# A minibinder against a Paenibacillus stress-response A/B barrel protein

The target was a stress-response A/B barrel domain-containing protein from Paenibacillus.

Target sequence: MVEHLVLFKLKETTTSDQRAEIVETLYTLASIEGIVEFSAGVNHSEEGKSNGFEVGMRIAFRDREALDAYLPSGQHQTTIGKIREHFADVIVLDYTH

Starting binder sequence: NLSEEEEEERRNERKMRRYQRGERNFKEFVRESGDEEMRRKLEELREVIERFVARGGRSEELEEEIRRIVYELMYMMILN

Backbone model:
């Protein structure tokens, strides 16, 4: 199983309604073949360790091949295209278990 | 049931087809954006995929290079 963790930093102009819309749009990715589990949400950590990242996404892929197919896929690109105007930065962490 | 060699060959063929399709998907986005840096990176992706295909999809090193370029293109697309 491959975990694909993504953290999004949003532009300061992004409203709370827009953050919710971003999360909803990310959830449309959940139907992509090879995804075992999906979740996304708005950061509510109070530890002061978030470095400005406001949205998190977790995708569990069945294997490395599924992740490799997802990254360049048209559905992935189209979905990102709808919301990328709000992004200021992104962090990605992939690990296998 | 297929032999282990036949199964590996089919897996490698799927990988090659997926990367080729992915390059075409990026091509559409890059054309619309007009971003020259992305255009040069896409050409790099195409060249590495061609080398990977020439090896029958049997190069972990080339596959890792493809992955790095795909991540770079996605990053540029996300923040462009």
């Amino acid at each position: 199983m491959v975990e694909h963790l993504v953290l999004f930093k949003l532009k300061e102009t992004t409203t709370s309604d827009q953050r919710a819309e971003i999360v909803e749009t990310l959830y449309t990715l959940a139907s992509i073949e090879g995804i075992v589990e999906f979740s996304a949400g708005v950061n509510h950590s109070e530890e002061g360790k978030s470095n400005g990242f406001e949205v998190g996404m977790r995708i569990a892929f069945r294997d490395r091949e599924a992740l490799d197919a997802y990254l360049p896929s048209g559905q992935h690109q189209t979905t990102i295209g709808k919301i990328r105007e709000h992004f200021a930065d992104v962090i990605v962490l992939d690990y296998t278990h | 049931n297929l032999s282990e060699e036949e199964e590996e060959e089919r897996r490698n063929e799927r990988k090659m087809r997926r990367y080729q399709r992915g390059e075409r998907n990026f091509k559409e986005f890059v054309r619309e954006s007009g971003d020259e840096e992305m255009r040069r990176k896409l050409e790099e992706l195409r060249e590495v995929i061609e080398r990977f295909v020439a090896r029958g999809g049997r190069s972990e090193e080339l596959e890792e290079e493809i992955r790095r370029i795909v991540y770079e293109l996605m990053y540029m697309m996300i923040l462009n």

All structures here were modeled, and every effect on binding is a prediction drawn from them rather than a measurement.

## The target surface from Arg64 to Gln77

R14F+Y19H was computed to be strongly unfavorable against the starting design, which remained the baseline. In binder helix 1, Arg14 had formed a salt bridge with target Glu65, while Tyr19 only grazed target Asp68. The mutant could not be placed reliably on the target. Phenylalanine cannot pair with a carboxylate, making the lost bridge a plausible cause.

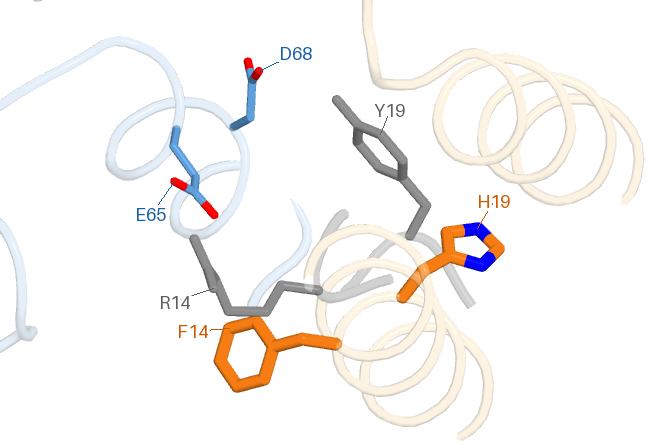
R14F+Y19H overlaid on the baseline pose near target Glu65 and Asp68, with old side chains gray, new ones orange and target residues blue. Each close-up shows one of several predicted models, with close polar atoms joined by dashes; the text goes by what most predictions agree on, which may be fewer bonds.

For F26L+V70I, the computed effect was neutral, and the baseline stood. Binder Leu26 still lay against target Pro72 and Gln77, and Ile70, in helix 3, still met Pro72. Both positions apparently accepted a similar hydrophobic side chain, although binder Tyr71, Met74 and Met77 lost contacts with target Asp94, His76 and Ile80, respectively.

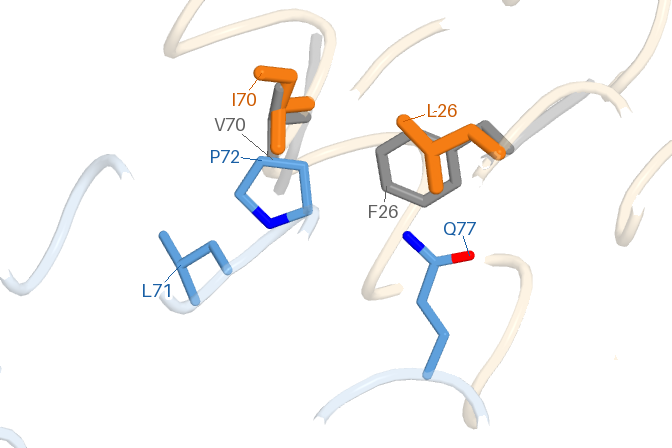
F26L+V70I beside target Leu71, Pro72 and Gln77.

G22S+R67S was computed to be unfavorable and was discarded. Binder Gly22 had only skimmed target Pro72, but Arg67 in helix 3 had rested on target Arg64 and Asp68, forming a salt bridge with the latter. No dependable pose emerged. Serine has neither arginine's reach nor its charge, which may explain the decline.

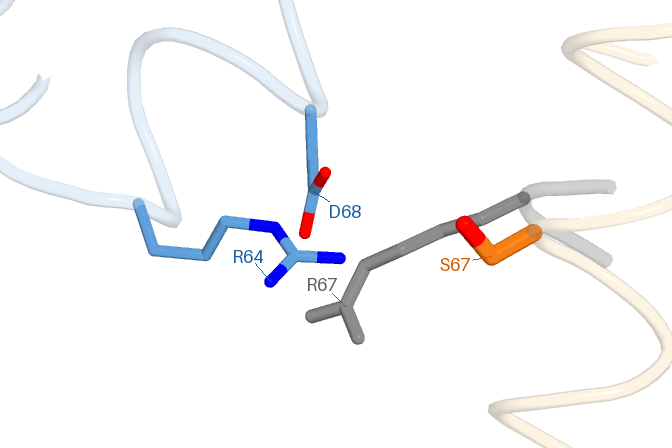
R67S near target Arg64 and Asp68.

A large unfavorable change was computed for F26M+R67G, whose binding mode was also uncertain. Flexible methionine replaced the binder ring that had covered target Pro72 and Gln77, while glycine removed the side chain paired with target Asp68. Glycine also tends to destabilize helices, so several effects could have contributed.

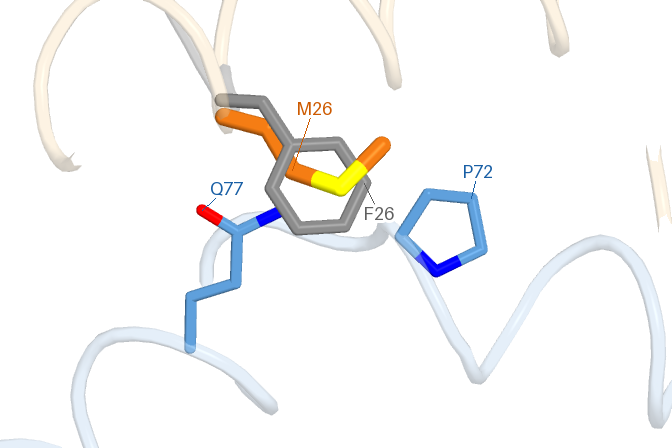
F26M near target Pro72 and Gln77.

N25M+F26R was computed to be highly unfavorable and gave no trustworthy complex. Binder Asn25 had hydrogen-bonded to the backbone of target Pro72, which a methionine side chain cannot do. Arginine at 26 also brought a charge to a site that had accepted phenylalanine and leucine. Either change might have upset recognition of this target loop.

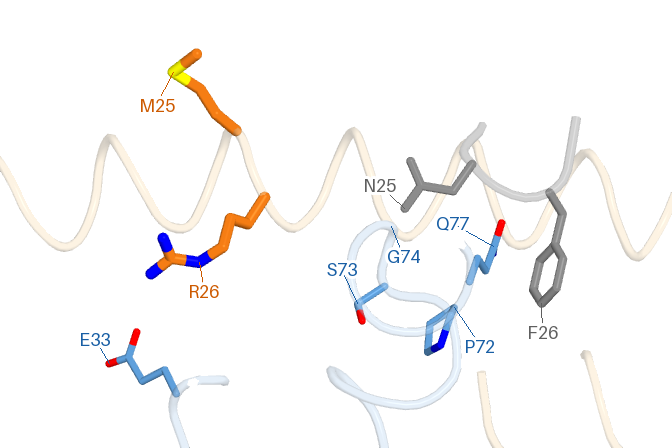
N25M+F26R overlaid on the baseline pose near target Pro72, Ser73, Gly74 and Gln77.

## Contacts around target Asp68 and Leu71

The computed effect of F29E+Y71H was strongly unfavorable. Binder Phe29, in helix 1, had leaned on target Arg84, and binder Tyr71, in helix 3, had touched target Leu71 and hydrogen-bonded to Asp94. Glutamate might seem a natural partner for arginine, but the mutant had no reliable pose in which to judge that pairing.

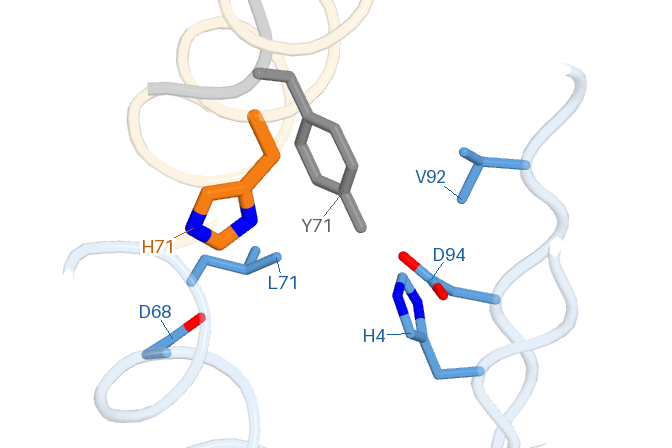
Y71H near target Leu71, Val92 and Asp94.

R67K+Y71G was computed to be roughly neutral, leaving the baseline unchanged. Binder Lys67 preserved the salt bridge to target Asp68, while Gly71 made no lasting contact. The tyrosine and its hydrogen bond therefore seemed dispensable here. That cast suspicion on F29E in the previous mutant, though histidine could have been harmful in its own way.

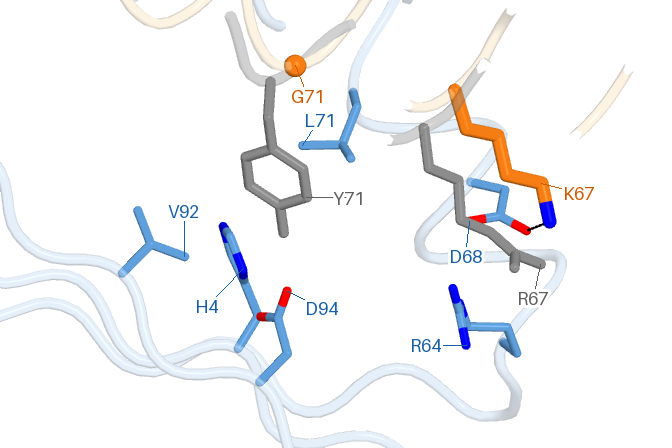
R67K+Y71G among target Arg64, Asp68, Leu71 and Asp94.

G22E+R67E was computed to be very unfavorable, and its position on the target was unresolved. Reversing the charge at binder position 67 would set a carboxylate against target Asp68, with binder Glu63 already nearby. Repulsion was a reasonable explanation, but glutamate at 22 might also have crowded target Pro72.

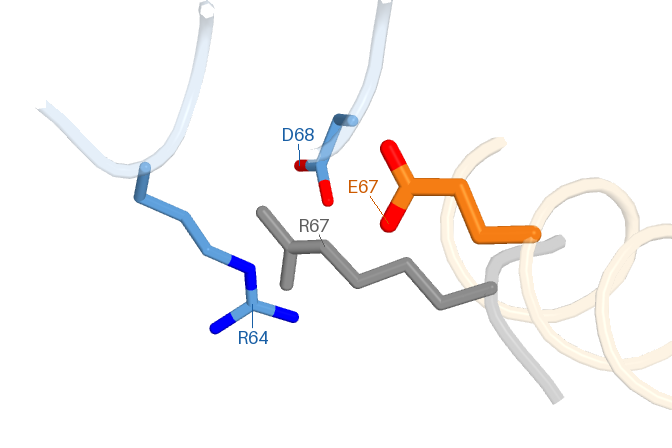
R67E near target Arg64 and Asp68.

## The end of helix 3 and target Phe87

With G22S+L79N, the computed change was sharply unfavorable. Binder Leu79 had nestled against target Phe87 and Asp89, and asparagine offers much less nonpolar surface to an aromatic ring. The mutant yielded no credible pose, and the serine added near target Pro72 could have shared responsibility.

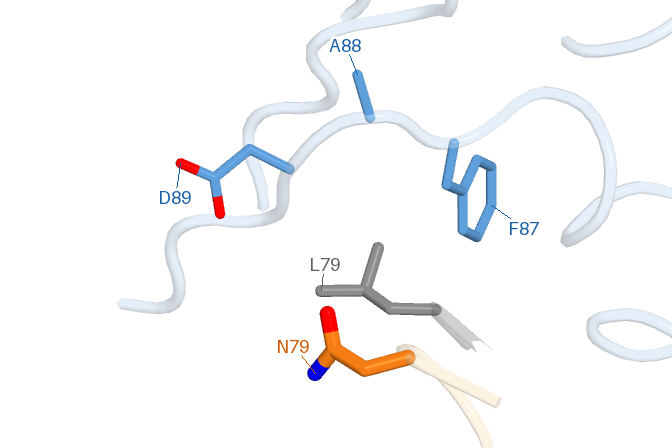
L79N near target Phe87, Ala88 and Asp89.

Y75F+L79K was computed to be unfavorable and was not kept. Binder Lys79 gained a salt bridge to target Asp89 but gave up leucine's contact with Phe87. Binder Phe75 only brushed target Asp89 and Val90, whereas tyrosine had sat firmly on Val90. An exposed ion pair apparently did not repay the lost packing.

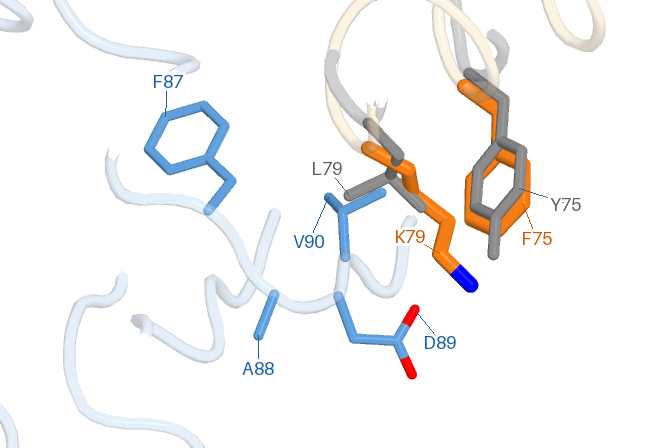
Y75F+L79K beside target Phe87, Asp89 and Val90.

M77I+I78M was computed to be favorable and became the baseline. Binder Ile77 kept the backbone hydrogen bond to target Arg84 but no longer touched Gln77 or Ile80. Binder Met78 now reached target Ile80 as well as Phe87 and Val90, suggesting that a long, flexible side chain suited this hydrophobic patch. Neither mutation was tested alone, and the gain came despite binder Tyr75 leaving target Val90 and binder Asn80 losing its backbone bond to Arg84.

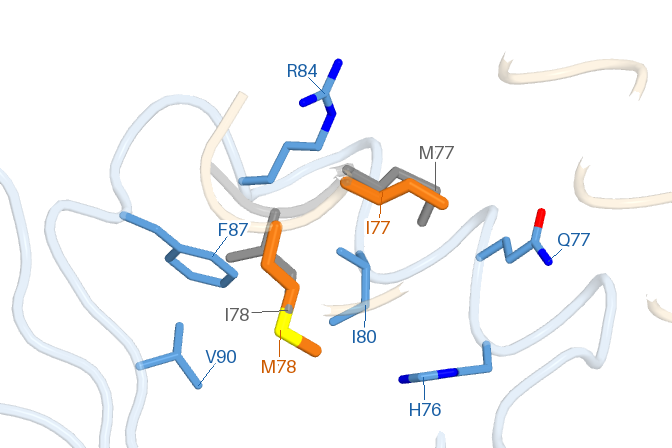
M77I+I78M among target Gln77, Ile80, Arg84, Phe87 and Val90.

Against this new baseline, E64D+M78F was computed to be strongly unfavorable, with no well-defined complex. Binder Glu64 had formed a salt bridge with target Arg64, which the shorter aspartate might not reach. Phenylalanine at 78 remained hydrophobic, but its rigid ring may have fitted poorly among target Ile80, Phe87 and Val90.

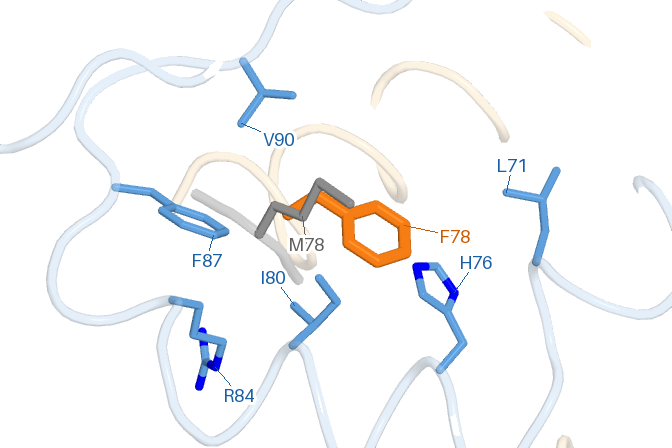
M78F overlaid on the baseline pose near target Ile80, Phe87 and Val90.

## Helix 1 opposite target Glu65 to Pro72

G22S+N25S was computed to be unfavorable and was dropped. Binder Ser22 pressed against target Pro72, and Ser25 hydrogen-bonded to target Gln77 in place of asparagine's bond to the Pro72 backbone. Farther away, binder Met74 gained contact with target Leu71, while binder Glu64 lost its salt bridge. The original glycine and asparagine may have seated the loop better.

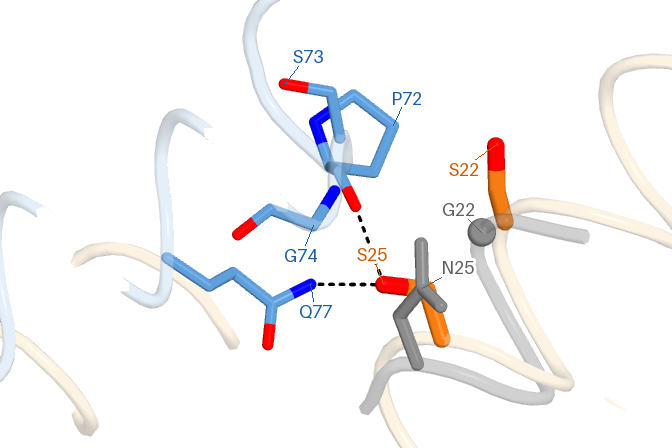
G22S+N25S beside target Pro72, Ser73, Gly74 and Gln77.

R18I+Y19F was computed to be strongly favorable and became the baseline, carrying M77I+I78M with it. Binder Arg18 had formed a salt bridge with target Glu65 and touched Asp68 and Ala69. Ile18 gave up the bridge and fitted against these same residues, while Phe19 settled onto Asp68, which tyrosine had only grazed. Binder Met74 also gained target Leu71, and binder Val70 left Pro72. Acidic residues have nonpolar carbons too, and covering them may have been worth more than the ion pair, especially with binder Arg14 still bridging to Glu65.

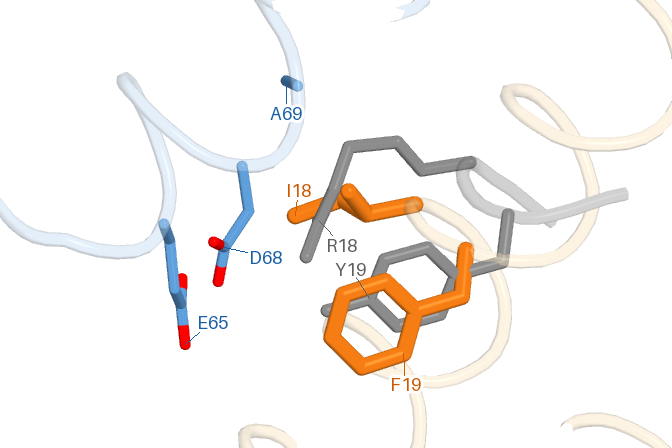
R18I+Y19F against target Glu65, Asp68 and Ala69.

For R14W+E64D, the computed outcome was strongly unfavorable. Binder Trp14 lay on target Glu65 and Ala69, and binder Arg11 took over the salt bridge to Glu65. However, binder Asp64 lost hold of target Arg64, Ile18 left Glu65 and Asp68, and Phe19 also left Asp68. The substitute bridge apparently could not offset these losses.

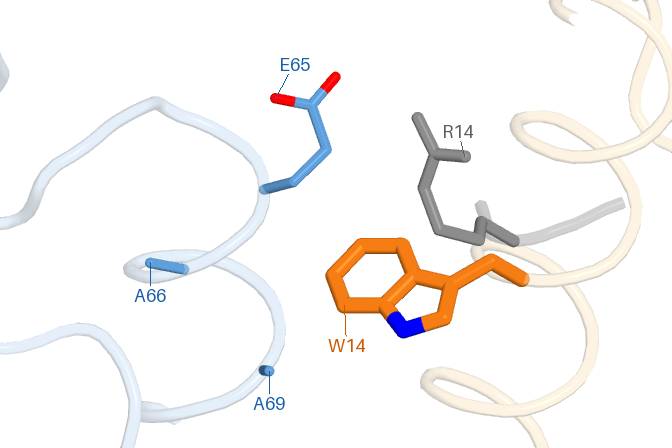
R14W near target Glu65, Ala66 and Ala69.

R14N+R67T was computed to be highly unfavorable. Binder Asn14 offered target Glu65 only a hydrogen bond, and Thr67 scarcely reached target Arg64 and Asp68. Binder Ile18 also withdrew from Glu65 and Asp68, and Met74 from target Leu71. The long, charged arginines may have helped hold the neighboring nonpolar contacts in place.

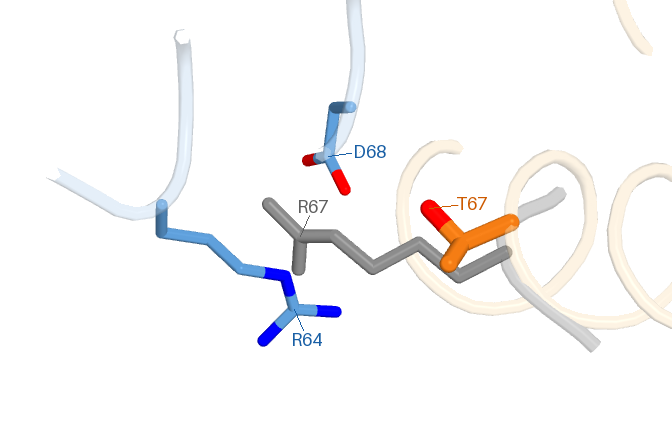
R67T near target Arg64 and Asp68.

## Helix 3 from target Arg64 to Val90

The calculation found M74F+M78Q strongly unfavorable. Binder Phe74 kept target His76 and exchanged Leu71 for Gln77 and Ile80, while binder Tyr71 gained target Val92. Binder Gln78 retained target Ile80 but lost Phe87 and Val90. Glutamine resembles methionine in length, so its polar amide was a likely mismatch for this patch, though the new ring may also have mattered.

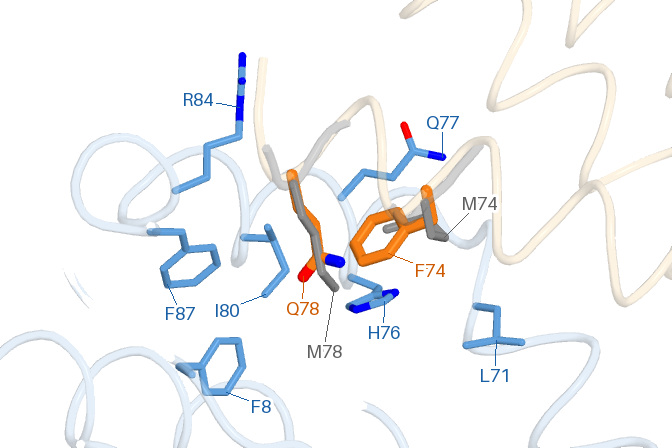
M74F+M78Q among target Leu71, His76, Gln77, Ile80 and Phe87.

R67K+M78T was computed to be very unfavorable. Binder Lys67 kept the bridge to target Asp68 but no longer rested on Arg64, and Thr78 still touched target Ile80, Phe87 and Val90. These local contacts explained little, but binder Ile18 and Phe19 both left Asp68. Since lysine had been tolerated earlier, the small, polar threonine was suspect, although the baseline had since changed.

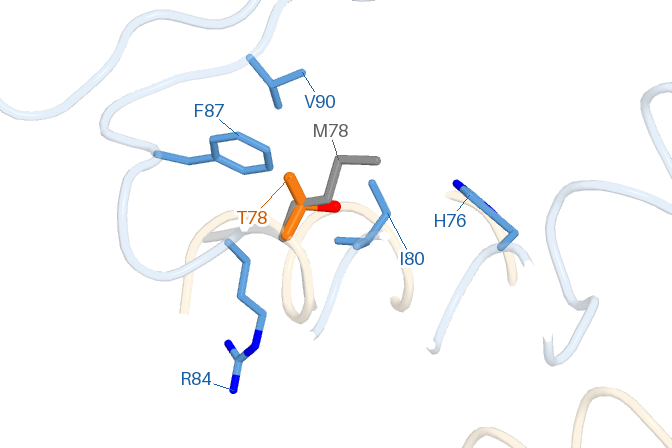
M78T near target Ile80, Phe87 and Val90.

A strongly unfavorable effect was computed for R67V+Y75R. Binder Val67 touched target Asp68 but could not form a salt bridge. Binder Tyr75 had hydrogen-bonded to target Asp89 in this baseline, yet Arg75 found no stable partner despite its complementary charge. Binder Ile18 and Phe19 again left Asp68, suggesting that changes in helix 3 could unsettle helix 1.

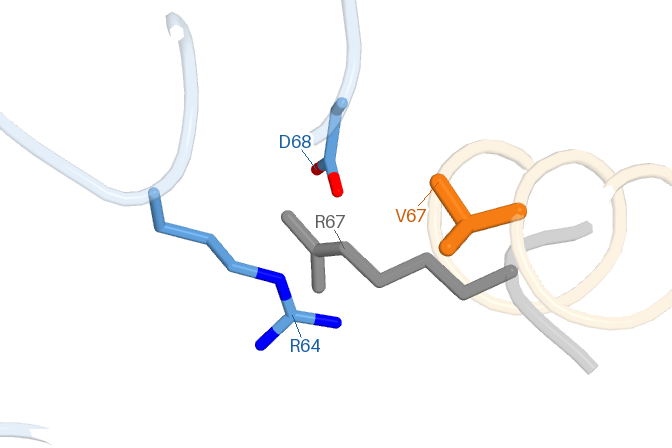
R67V near target Arg64 and Asp68.

## The interface as a whole

The best design combined R18I+Y19F with M77I+I78M. It was computed to be much more favorable than the start, and its interface was modeled with confidence.

Final binder sequence: NLSEEEEEERRNERKMRIFQRGERNFKEFVRESGDEEMRRKLEELREVIERFVARGGRSEELEEEIRRIVYELMYMIMLN

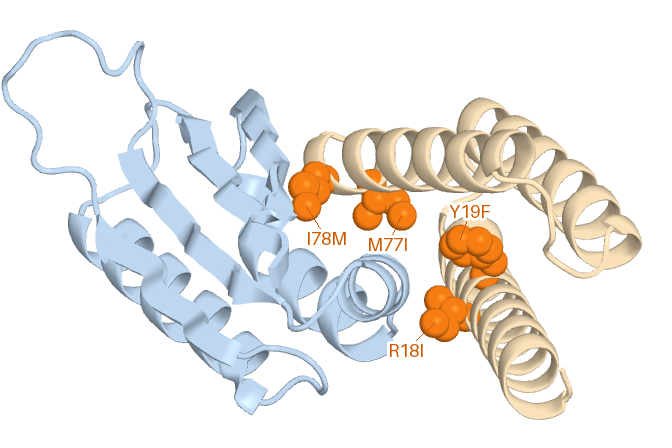
The final complex, with the target pale blue, the binder pale orange and side chains that differ from the start shown as orange spheres.

Because mutations came in pairs, preferences at single positions remained inferences. At the target's Glu65, Asp68 and Ala69, the predictions favored nonpolar binder residues, Ile18 and Phe19, flanked by positive charges: Arg14 for Glu65 and Arg67 for Asp68. Binder Glu64 supplied a long acidic partner for target Arg64.

At target Pro72, they favored binder Gly22, the hydrogen-bonding Asn25 and phenylalanine or leucine at 26. The target's Ile80, Phe87 and Val90 were best served by flexible, hydrophobic Met78 with Leu79 beside it. Binder Phe29 on target Arg84 and Met74 on target Leu71 and His76 were retained, while binder Tyr71 appeared less important.

The predictions argued against removing the positive charge at binder positions 14 or 67, shortening Glu64, enlarging Gly22, and placing polar residues at 78 or 79 or a rigid ring at 78. They also discouraged trading close nonpolar contact for a charge simply because an opposite charge lay nearby.